# Reading a minibinder's interface with a Lentzea GAF domain protein

The target, a GAF domain-containing protein from Lentzea: MAMDDLRRLLDSVVATAQHVTSARAGSVALVEGGELVFRSATGPQGHALIGVRLPIGSGIAGYAVSSGQAIALDDVREDPRFARDLAESLGYVPRGIVAVPLDTDDEVVGVLELLDPAGEVELDVLSLLARQAALSITLARAFGALTGDTEAAELAKRLSRLGDRERLLVRAFLDYVG

The starting minibinder, 72 residues long: EEVSEEVLEEAERELEEEFEELSEDPDVTDADLFFLHKAIWQRYFGSPIDNPPAYRRFQKLFRRLMRRWLRR

Backbone model:
Amino acid sequence: MAMDDLRRLLDSVVATAQHVTSARAGSVALVEGGELVFRSATGPQGHALIGVRLPIGSGIAGYAVSSGQAIALDDVREDPRFARDLAESLGYVPRGIVAVPLDTDDEVVGVLELLDPAGEVELDVLSLLARQAALSITLARAFGALTGDTEAAELAKRLSRLGDRERLLVRAFLDYVG
Amino acid sequence: EEVSEEVLEEAERELEEEFEELSEDPDVTDADLFFLHKAIWQRYFGSPIDNPPAYRRFQKLFRRLMRRWLRR
């Protein structure tokens, strides 16, 4: 259940960023272990990008994650960081890329990318959106861990200290989010 | 898990030293500094994904250095 809600959150973030930049395509990749894993994508080849895994330091996305810095490039063909082979394998080689880290105070949890945005891009605005997404991802992952295997017994203890009405409300919320 | 604390500290010191030296070049780019940090990690440990906690710590240092460099 948390994965379906997270997917909808990521899709909303990508759609918003794509709209405000008039980009041809957008995507979010999350840091999962030592990899970047694309979990949301739009545009002509977006469906093929979902589930693709890259080494964490790969491409313009890898730069954004490693450095914690947003970057806007007008012509990635001249940038030595650009993952040309991946772009060619997907059948779409962008000219411009904007990459914004999904950055919290503690860590970078992913990257938002926009391909071929139109006009001037306000990185500060995208960074605010990306930070909200990063915090939401962190909360969603923490909530999943609290309801997962090893912490279920501890959560059950905390719930047992609530009154009957509070327990019912918490149970209903957990069933709703699912 | 095979990354010793002593070797990681050595790699971190090298990153700080080489970052500072390279950043003194007025023509240095953010891409140059990015590749520097990748090269140092690879020299000491090989793949960046073999020890994620150690790599994450190394990247936190890199992010601090980049933040300071960009403020200049």
């Amino acid at each position: 259940m948390a994965m379906d809600d997270l997917r909808r959150l990521l899709d909303s973030v990508v759609a918003t960023a794509q709209h405000v930049t008039s980009a041809r395509a957008g995507s979010v990749a999350l840091v999962e272990g030592g990899e970047l894993v694309f979990r949301s994508a739009t545009g002509p080849q977006g469906h093929a990008l979902i589930g693709v895994r890259l080494p964490i330091g790969s491409g313009i996305a890898g730069y954004a994650v490693s450095s914690g810095q947003a970057i806007a490039l007008d012509d990635v063909r001249e940038d030595p960081r650009f993952a040309r082979d991946l772009a060619e394998s997907l059948g779409y080689v962008p000219r411009g890329i904007v990459a914004v880290p999904l950055d919290t105070d503690d860590e970078v949890v992913g990257v938002l990318e926009l391909l071929d945005p139109a006009g001037e891009v306000e990185l500060d605005v995208l960074s605010l959106l990306a930070r909200q997404a990063a915090l939401s991802i962190t909360l969603a992952r923490a909530f999943g861990a609290l309801t997962g295997d090893t912490e279920a017994a501890e959560l059950a203890k905390r719930l047992s200290r609530l009154g009957d009405r509070e327990r019912l409300l918490v149970r209903a919320f957990l069933d709703y989010v699912g | 898990e095979e990354v010793s604390e002593e070797v990681l500290e050595e790699a971190e010191r090298e990153l700080e030293e080489e970052f500072e030296e390279l950043s003194e070049d007025p023509d240095v780019t953010d891409a140059d500094l990015f590749f520097l940090h990748k090269a140092i990690w690879q020299r000491y440990f090989g793949s960046p994904i073999d020890n994620p906690p150690a790599y994450r710590r190394f990247q936190k240092l890199f992010r601090r250095l980049m933040r300071r460099w960009l403020r200049r």

The site includes a target helix bearing Y63, S66 and S67, with loop residues G34, I56, P80 and R81 nearby. The binder meets it with helices 2 and 3 and their connecting loop. All structures and binding effects here are computed predictions, not measurements. Each variant is built on, and compared with, the incumbent, the best design so far.

## Helix 2 and the interface edges

Problem: Binder D30 hydrogen-bonds to target Y63 and forms a salt bridge with R81, while binder F35 rests against target P80 and R81. Is D30N/F35R predicted to bind worse than the incumbent?

Solution: Yes, far worse, with no reliable bound arrangement. Removing a negative charge and adding a positive one beside target R81 probably turns attraction into repulsion.

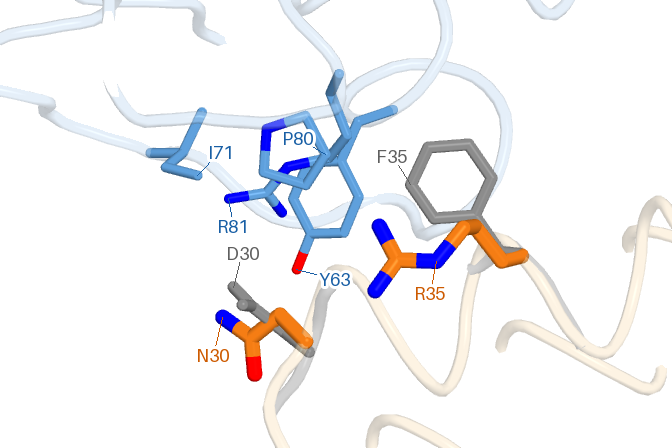
D30N/F35R overlaid on the incumbent's pose, with old side chains gray, new ones orange, and target Y63, I71, P80 and R81 blue. The close-ups each come from a single predicted structure, whose polar contacts are dashed; only those that persist from model to model count as bonds in the text.

Problem: Suppose F35A/I49E replaces that same phenylalanine and the binder loop's I49, which touches target G34. Would that be a predicted upgrade?

Solution: No, a downgrade. Binder A35 makes no lasting contact, and E49 keeps target G34 but approaches negatively charged E35. Lost packing or repulsion could be responsible.

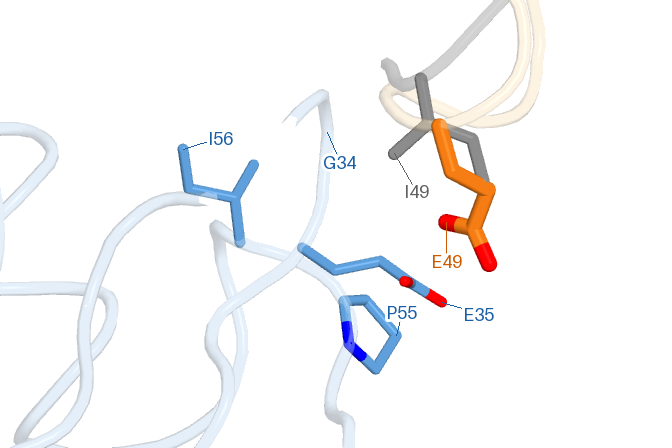
I49E beside target G34, E35, P55 and I56.

Problem: Binder I49 touches target G34, and binder L70 touches target Q69. Label I49E/L70V a predicted gain, loss or neutral change.

Solution: Gain, and both substitutions carry forward. The new residues keep the same partners, so contacts do not explain the improvement. Because I49E is tolerated here, F35A becomes the likelier cause of the previous loss.

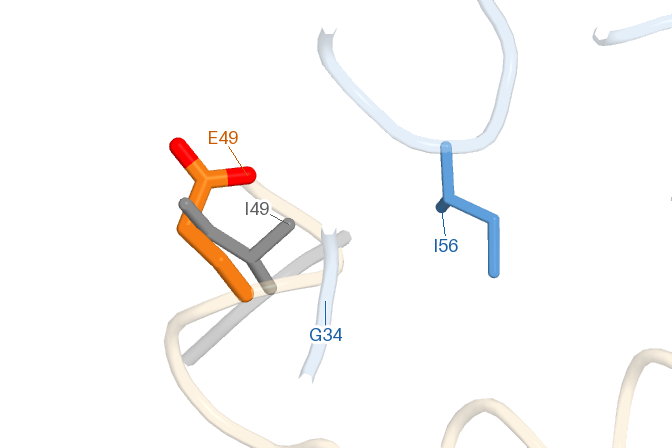
I49E beside target G34 and I56.

## Around the target helix

Problem: Binder E49 touches target G34. Binder R63 hydrogen-bonds to the target's V65 backbone and lies against S67, G68 and V108. Is E49Y/R63T expected to bind worse?

Solution: Yes, worse. Binder Y49 meets target E35 and P55, while binder T63 bonds to the target's S66 backbone and touches S67. Binder R56 gains target I56 and V108, and binder R67 pairs with target D103. These additions may not repay the loss of arginine's reach.

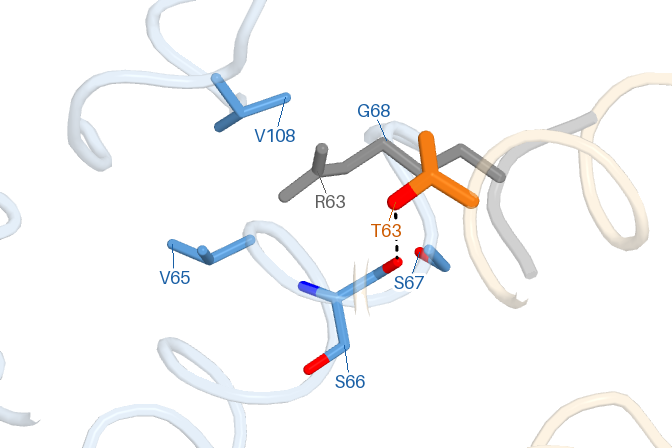
R63T beside target V65, S66, S67, G68 and V108.

Problem: Suppose D30V/Y55L replaces binder D30, partner of target Y63 and R81, and binder Y55, which leans on target I56. Would modelled binding improve?

Solution: No, it falls sharply, and no convincing complex emerges. Valine can form neither aspartate's hydrogen bond nor its salt bridge, a plausible cause, though Y55L may contribute.

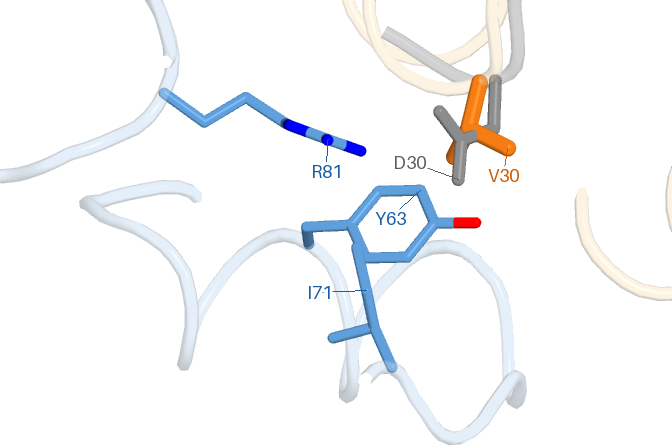
D30V overlaid on the incumbent's pose near target Y63, I71 and R81.

Problem: Binder F34 nestles among target G62, Y63, S66 and R81, and binder M66 covers target Y63, S67 and Q69. Is F34K/M66A a computed gain, loss or neutral change?

Solution: A large loss, leaving the binder's placement uncertain. Lysine probably buries a charge where a ring fits, while alanine removes neighbouring packing.

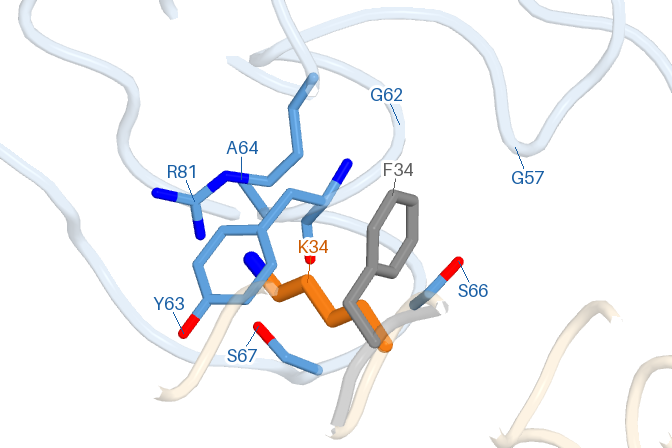
F34K overlaid on the incumbent's pose near target G62, Y63, S66 and R81.

Problem: Binder F62 lies over target S66 and S67, next to binder R63 and its bond to target V65. Is F62R/R63A predicted to bind worse?

Solution: Yes, far worse, without a dependable docking position. An arginine one position earlier points elsewhere on the helix and apparently cannot make up for the two original side chains.

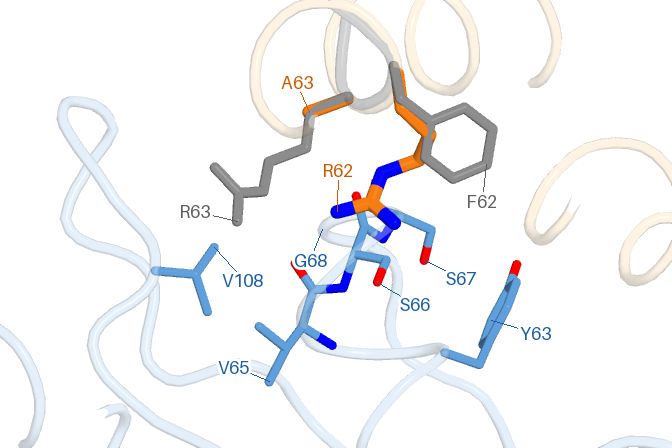
F62R/R63A overlaid on the incumbent's pose near target V65, S66, S67 and V108.

## Along helix 3 and across to helix 2

Problem: Binder E10 has no stable target contact, and binder Y55 leans on target I56. Would swapping in E10A/Y55I be a predicted upgrade?

Solution: Yes, an upgrade, and both substitutions join the incumbent. Binder A10 stays off the interface and I55 only grazes target I56, so contacts offer little explanation. Alanine may stabilize helix 1, but neither substitution is tested alone.

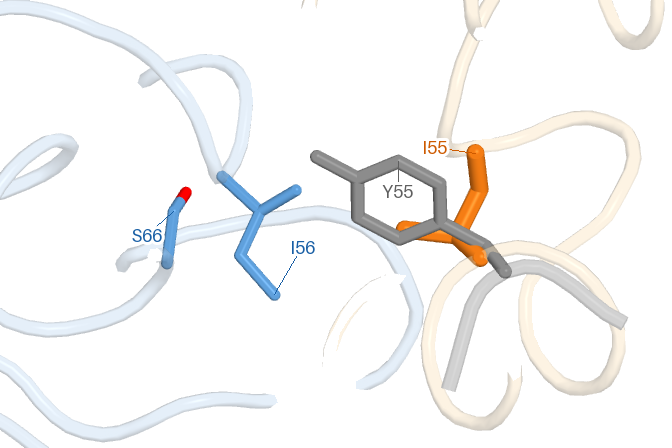
Y55I beside target I56 and S66.

Problem: Binder F62 covers target S66 and S67, while binder R67 just brushes target Q69. Classify F62P/R67T as gain, loss or neutral for predicted binding.

Solution: A large loss, with no trustworthy bound model. Proline removes the aromatic surface and, lacking a backbone hydrogen-bond donor, probably disrupts helix 3.

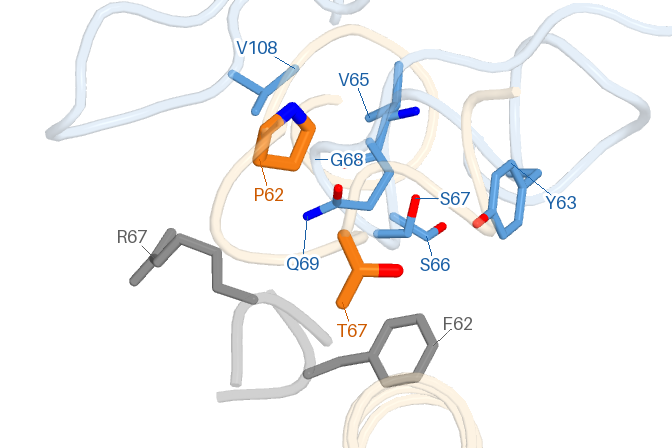
F62P/R67T overlaid on the incumbent's pose near target S66, S67 and Q69.

Problem: Binder F35 rests on target P80 and R81, and binder I55 grazes target I56. Is F35M/I55R computed to bind worse?

Solution: Yes, far worse. Binder M35 keeps both partners, and R55 reaches target G34 and I56. Binder F34 gains target G57, but binder P48 loses target I56. Methionine may pack less well than a flat ring, or arginine may displace the binder loop.

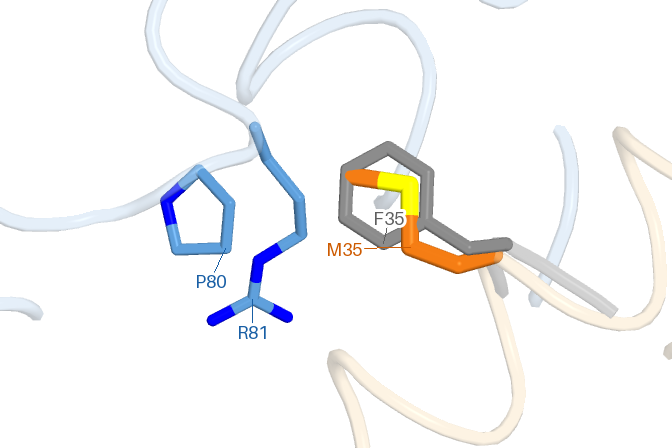
F35M beside target P80 and R81.

Problem: Neither I40 nor R56 of the binder consistently touches the target. Suppose I40V/R56K is introduced. Would expected binding improve?

Solution: No, it is more of a wash, and the incumbent stays. Binder V40 remains out of contact, while K56 forms a salt bridge with target E107. Competition from water may make that pairing worth little.

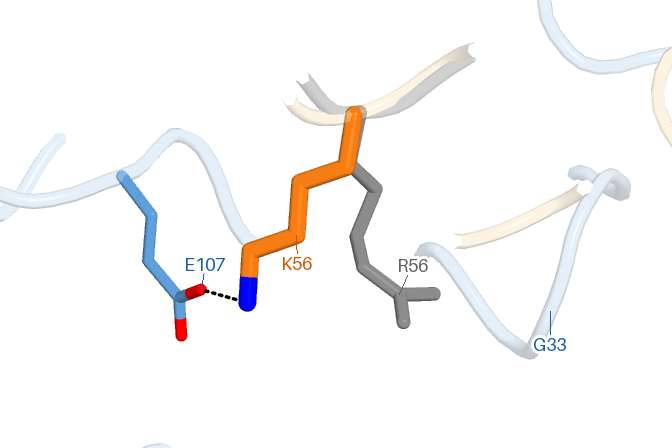
R56K beside target G33 and E107.

Problem: Binder F35 meets target P80 and R81, and binder R63 spans target V65, S67, G68 and V108. Label F35E/R63Q a predicted gain, loss or neutral change.

Solution: Loss. Binder E35 holds no partner, despite a charge opposite to target R81's, and binder K38 loses its bond to the target's G57 backbone. Binder Q63 keeps the bond to target V65 but misses V108. Reduced packing at either position could be responsible.

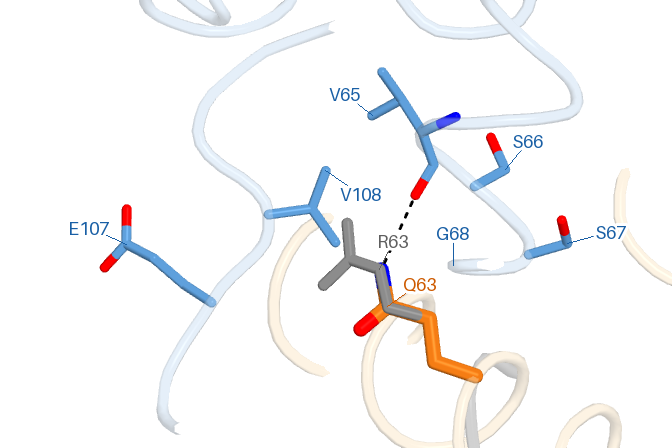
R63Q beside target V65, S67, G68 and V108.

Problem: Binder F62 covers target S66 and S67, and binder R63 bonds to the target's V65 backbone. Is F62Y/R63K modelled as a worse binder?

Solution: Yes, worse. Both residues keep their packing partners, but binder K63 trades the backbone bond for a salt bridge with target D103. That may be a poor exchange, or tyrosine's hydroxyl may be hard to accommodate.

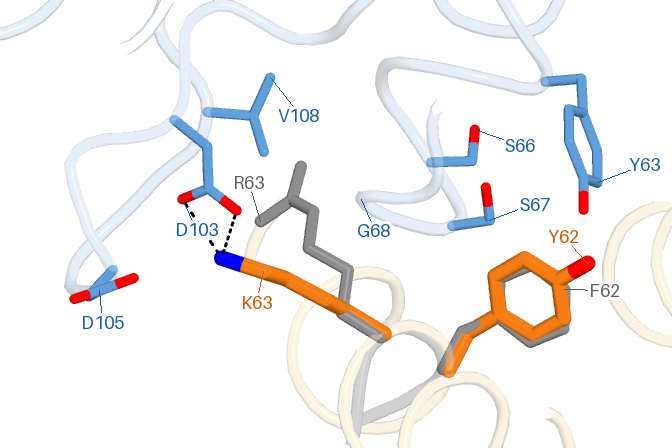
F62Y/R63K beside target S66, S67, D103 and V108.

## The connecting loop and the target's R81 patch

Problem: Binder P48 touches target G34 and I56, and binder P52 touches target G33. Would swapping in P48I/P52S upgrade predicted binding?

Solution: No, it is a downgrade. Neither replacement maintains contact. The rigid prolines probably shape the loop and the start of helix 3 to fit the target.

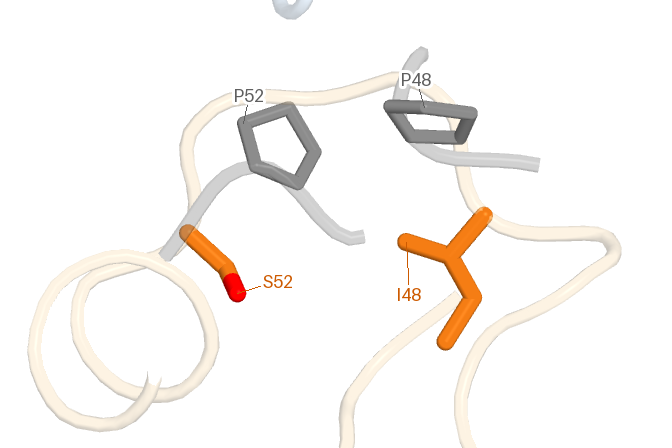
P48I/P52S, with the incumbent overlaid on the variant's pose.

Problem: Binder A31 sits against target R81, while binder R63 bonds to target V65 and reaches V108. Is A31V/R63L a computed gain, loss or neutral change?

Solution: A large loss, with no credible placement on the target. Leucine's side chain cannot hydrogen-bond, and branched valine may crowd target R81.

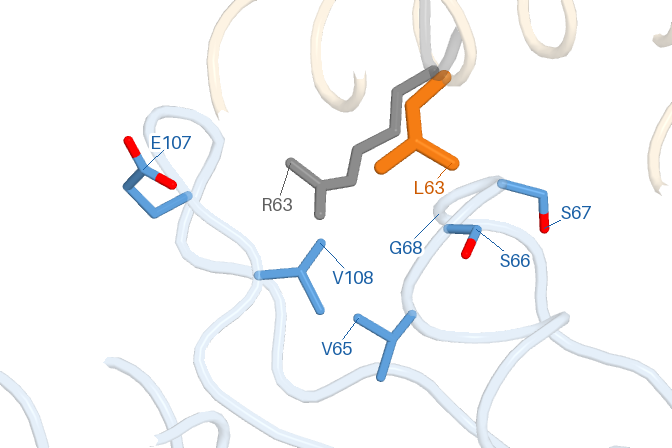
R63L overlaid on the incumbent's pose near target V65, S67, G68 and V108.

Problem: Binder A31 touches target R81, and binder I55 skims target I56. Is A31Y/I55L predicted to bind worse than the incumbent?

Solution: Yes, far worse. Binder Y31 contacts target P80 and R81, and binder L55 meets target I56, but binder M66 loses target Y63. The bulky tyrosine may lever the binder away from the target helix.

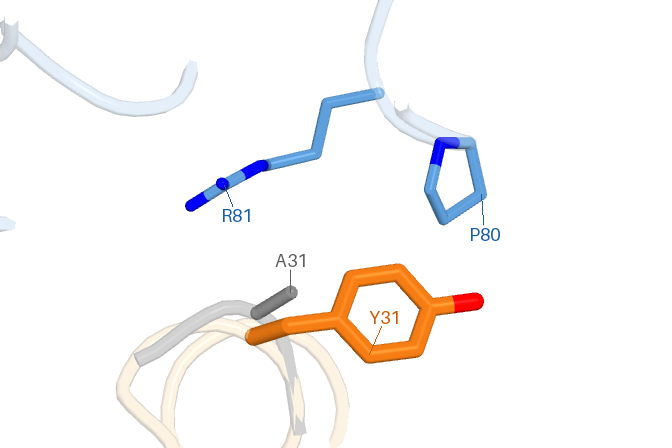
A31Y beside target P80 and R81.

## The whole interface

The best design in these predictions carries E10A/I49E/Y55I/L70V: EEVSEEVLEAAERELEEEFEELSEDPDVTDADLFFLHKAIWQRYFGSPEDNPPAIRRFQKLFRRLMRRWVRR

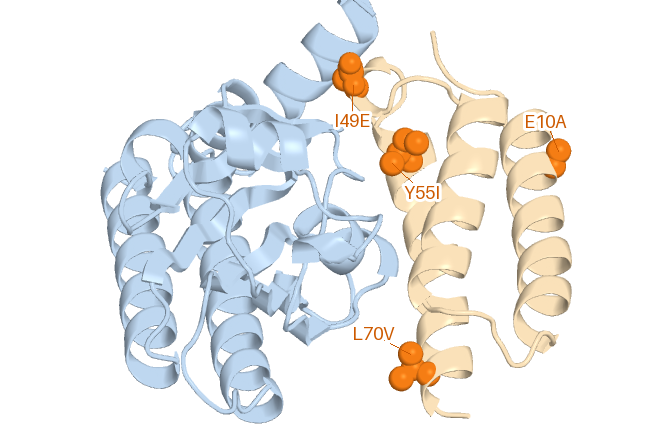
The final complex, with the target pale blue, the binder pale orange, and side chains changed by E10A/I49E/Y55I/L70V as orange spheres.

Since substitutions come in pairs, preferences at single positions are inferences. Facing target Y63, P80 and R81, the predictions favor a binder with acidic D30, small A31, and aromatic F34 and F35. Along the target helix, they favor binder F62 and M66 for nonpolar packing, and R63 for its combination of reach and backbone hydrogen bonding. Binder P48 and P52 appear to fit the loop region to the target. Binder K38 and Q59 supply hydrogen bonds and W41 adds packing, though none of these three is varied.

The predicted gains come from the periphery or beyond, among binder positions 10, 49, 55 and 70. The predictions disfavor removing the acid at 30, enlarging 31, replacing the interface phenylalanines with charged or small residues, putting proline in the middle of helix 3, and giving up R63, even when new contacts appear in return.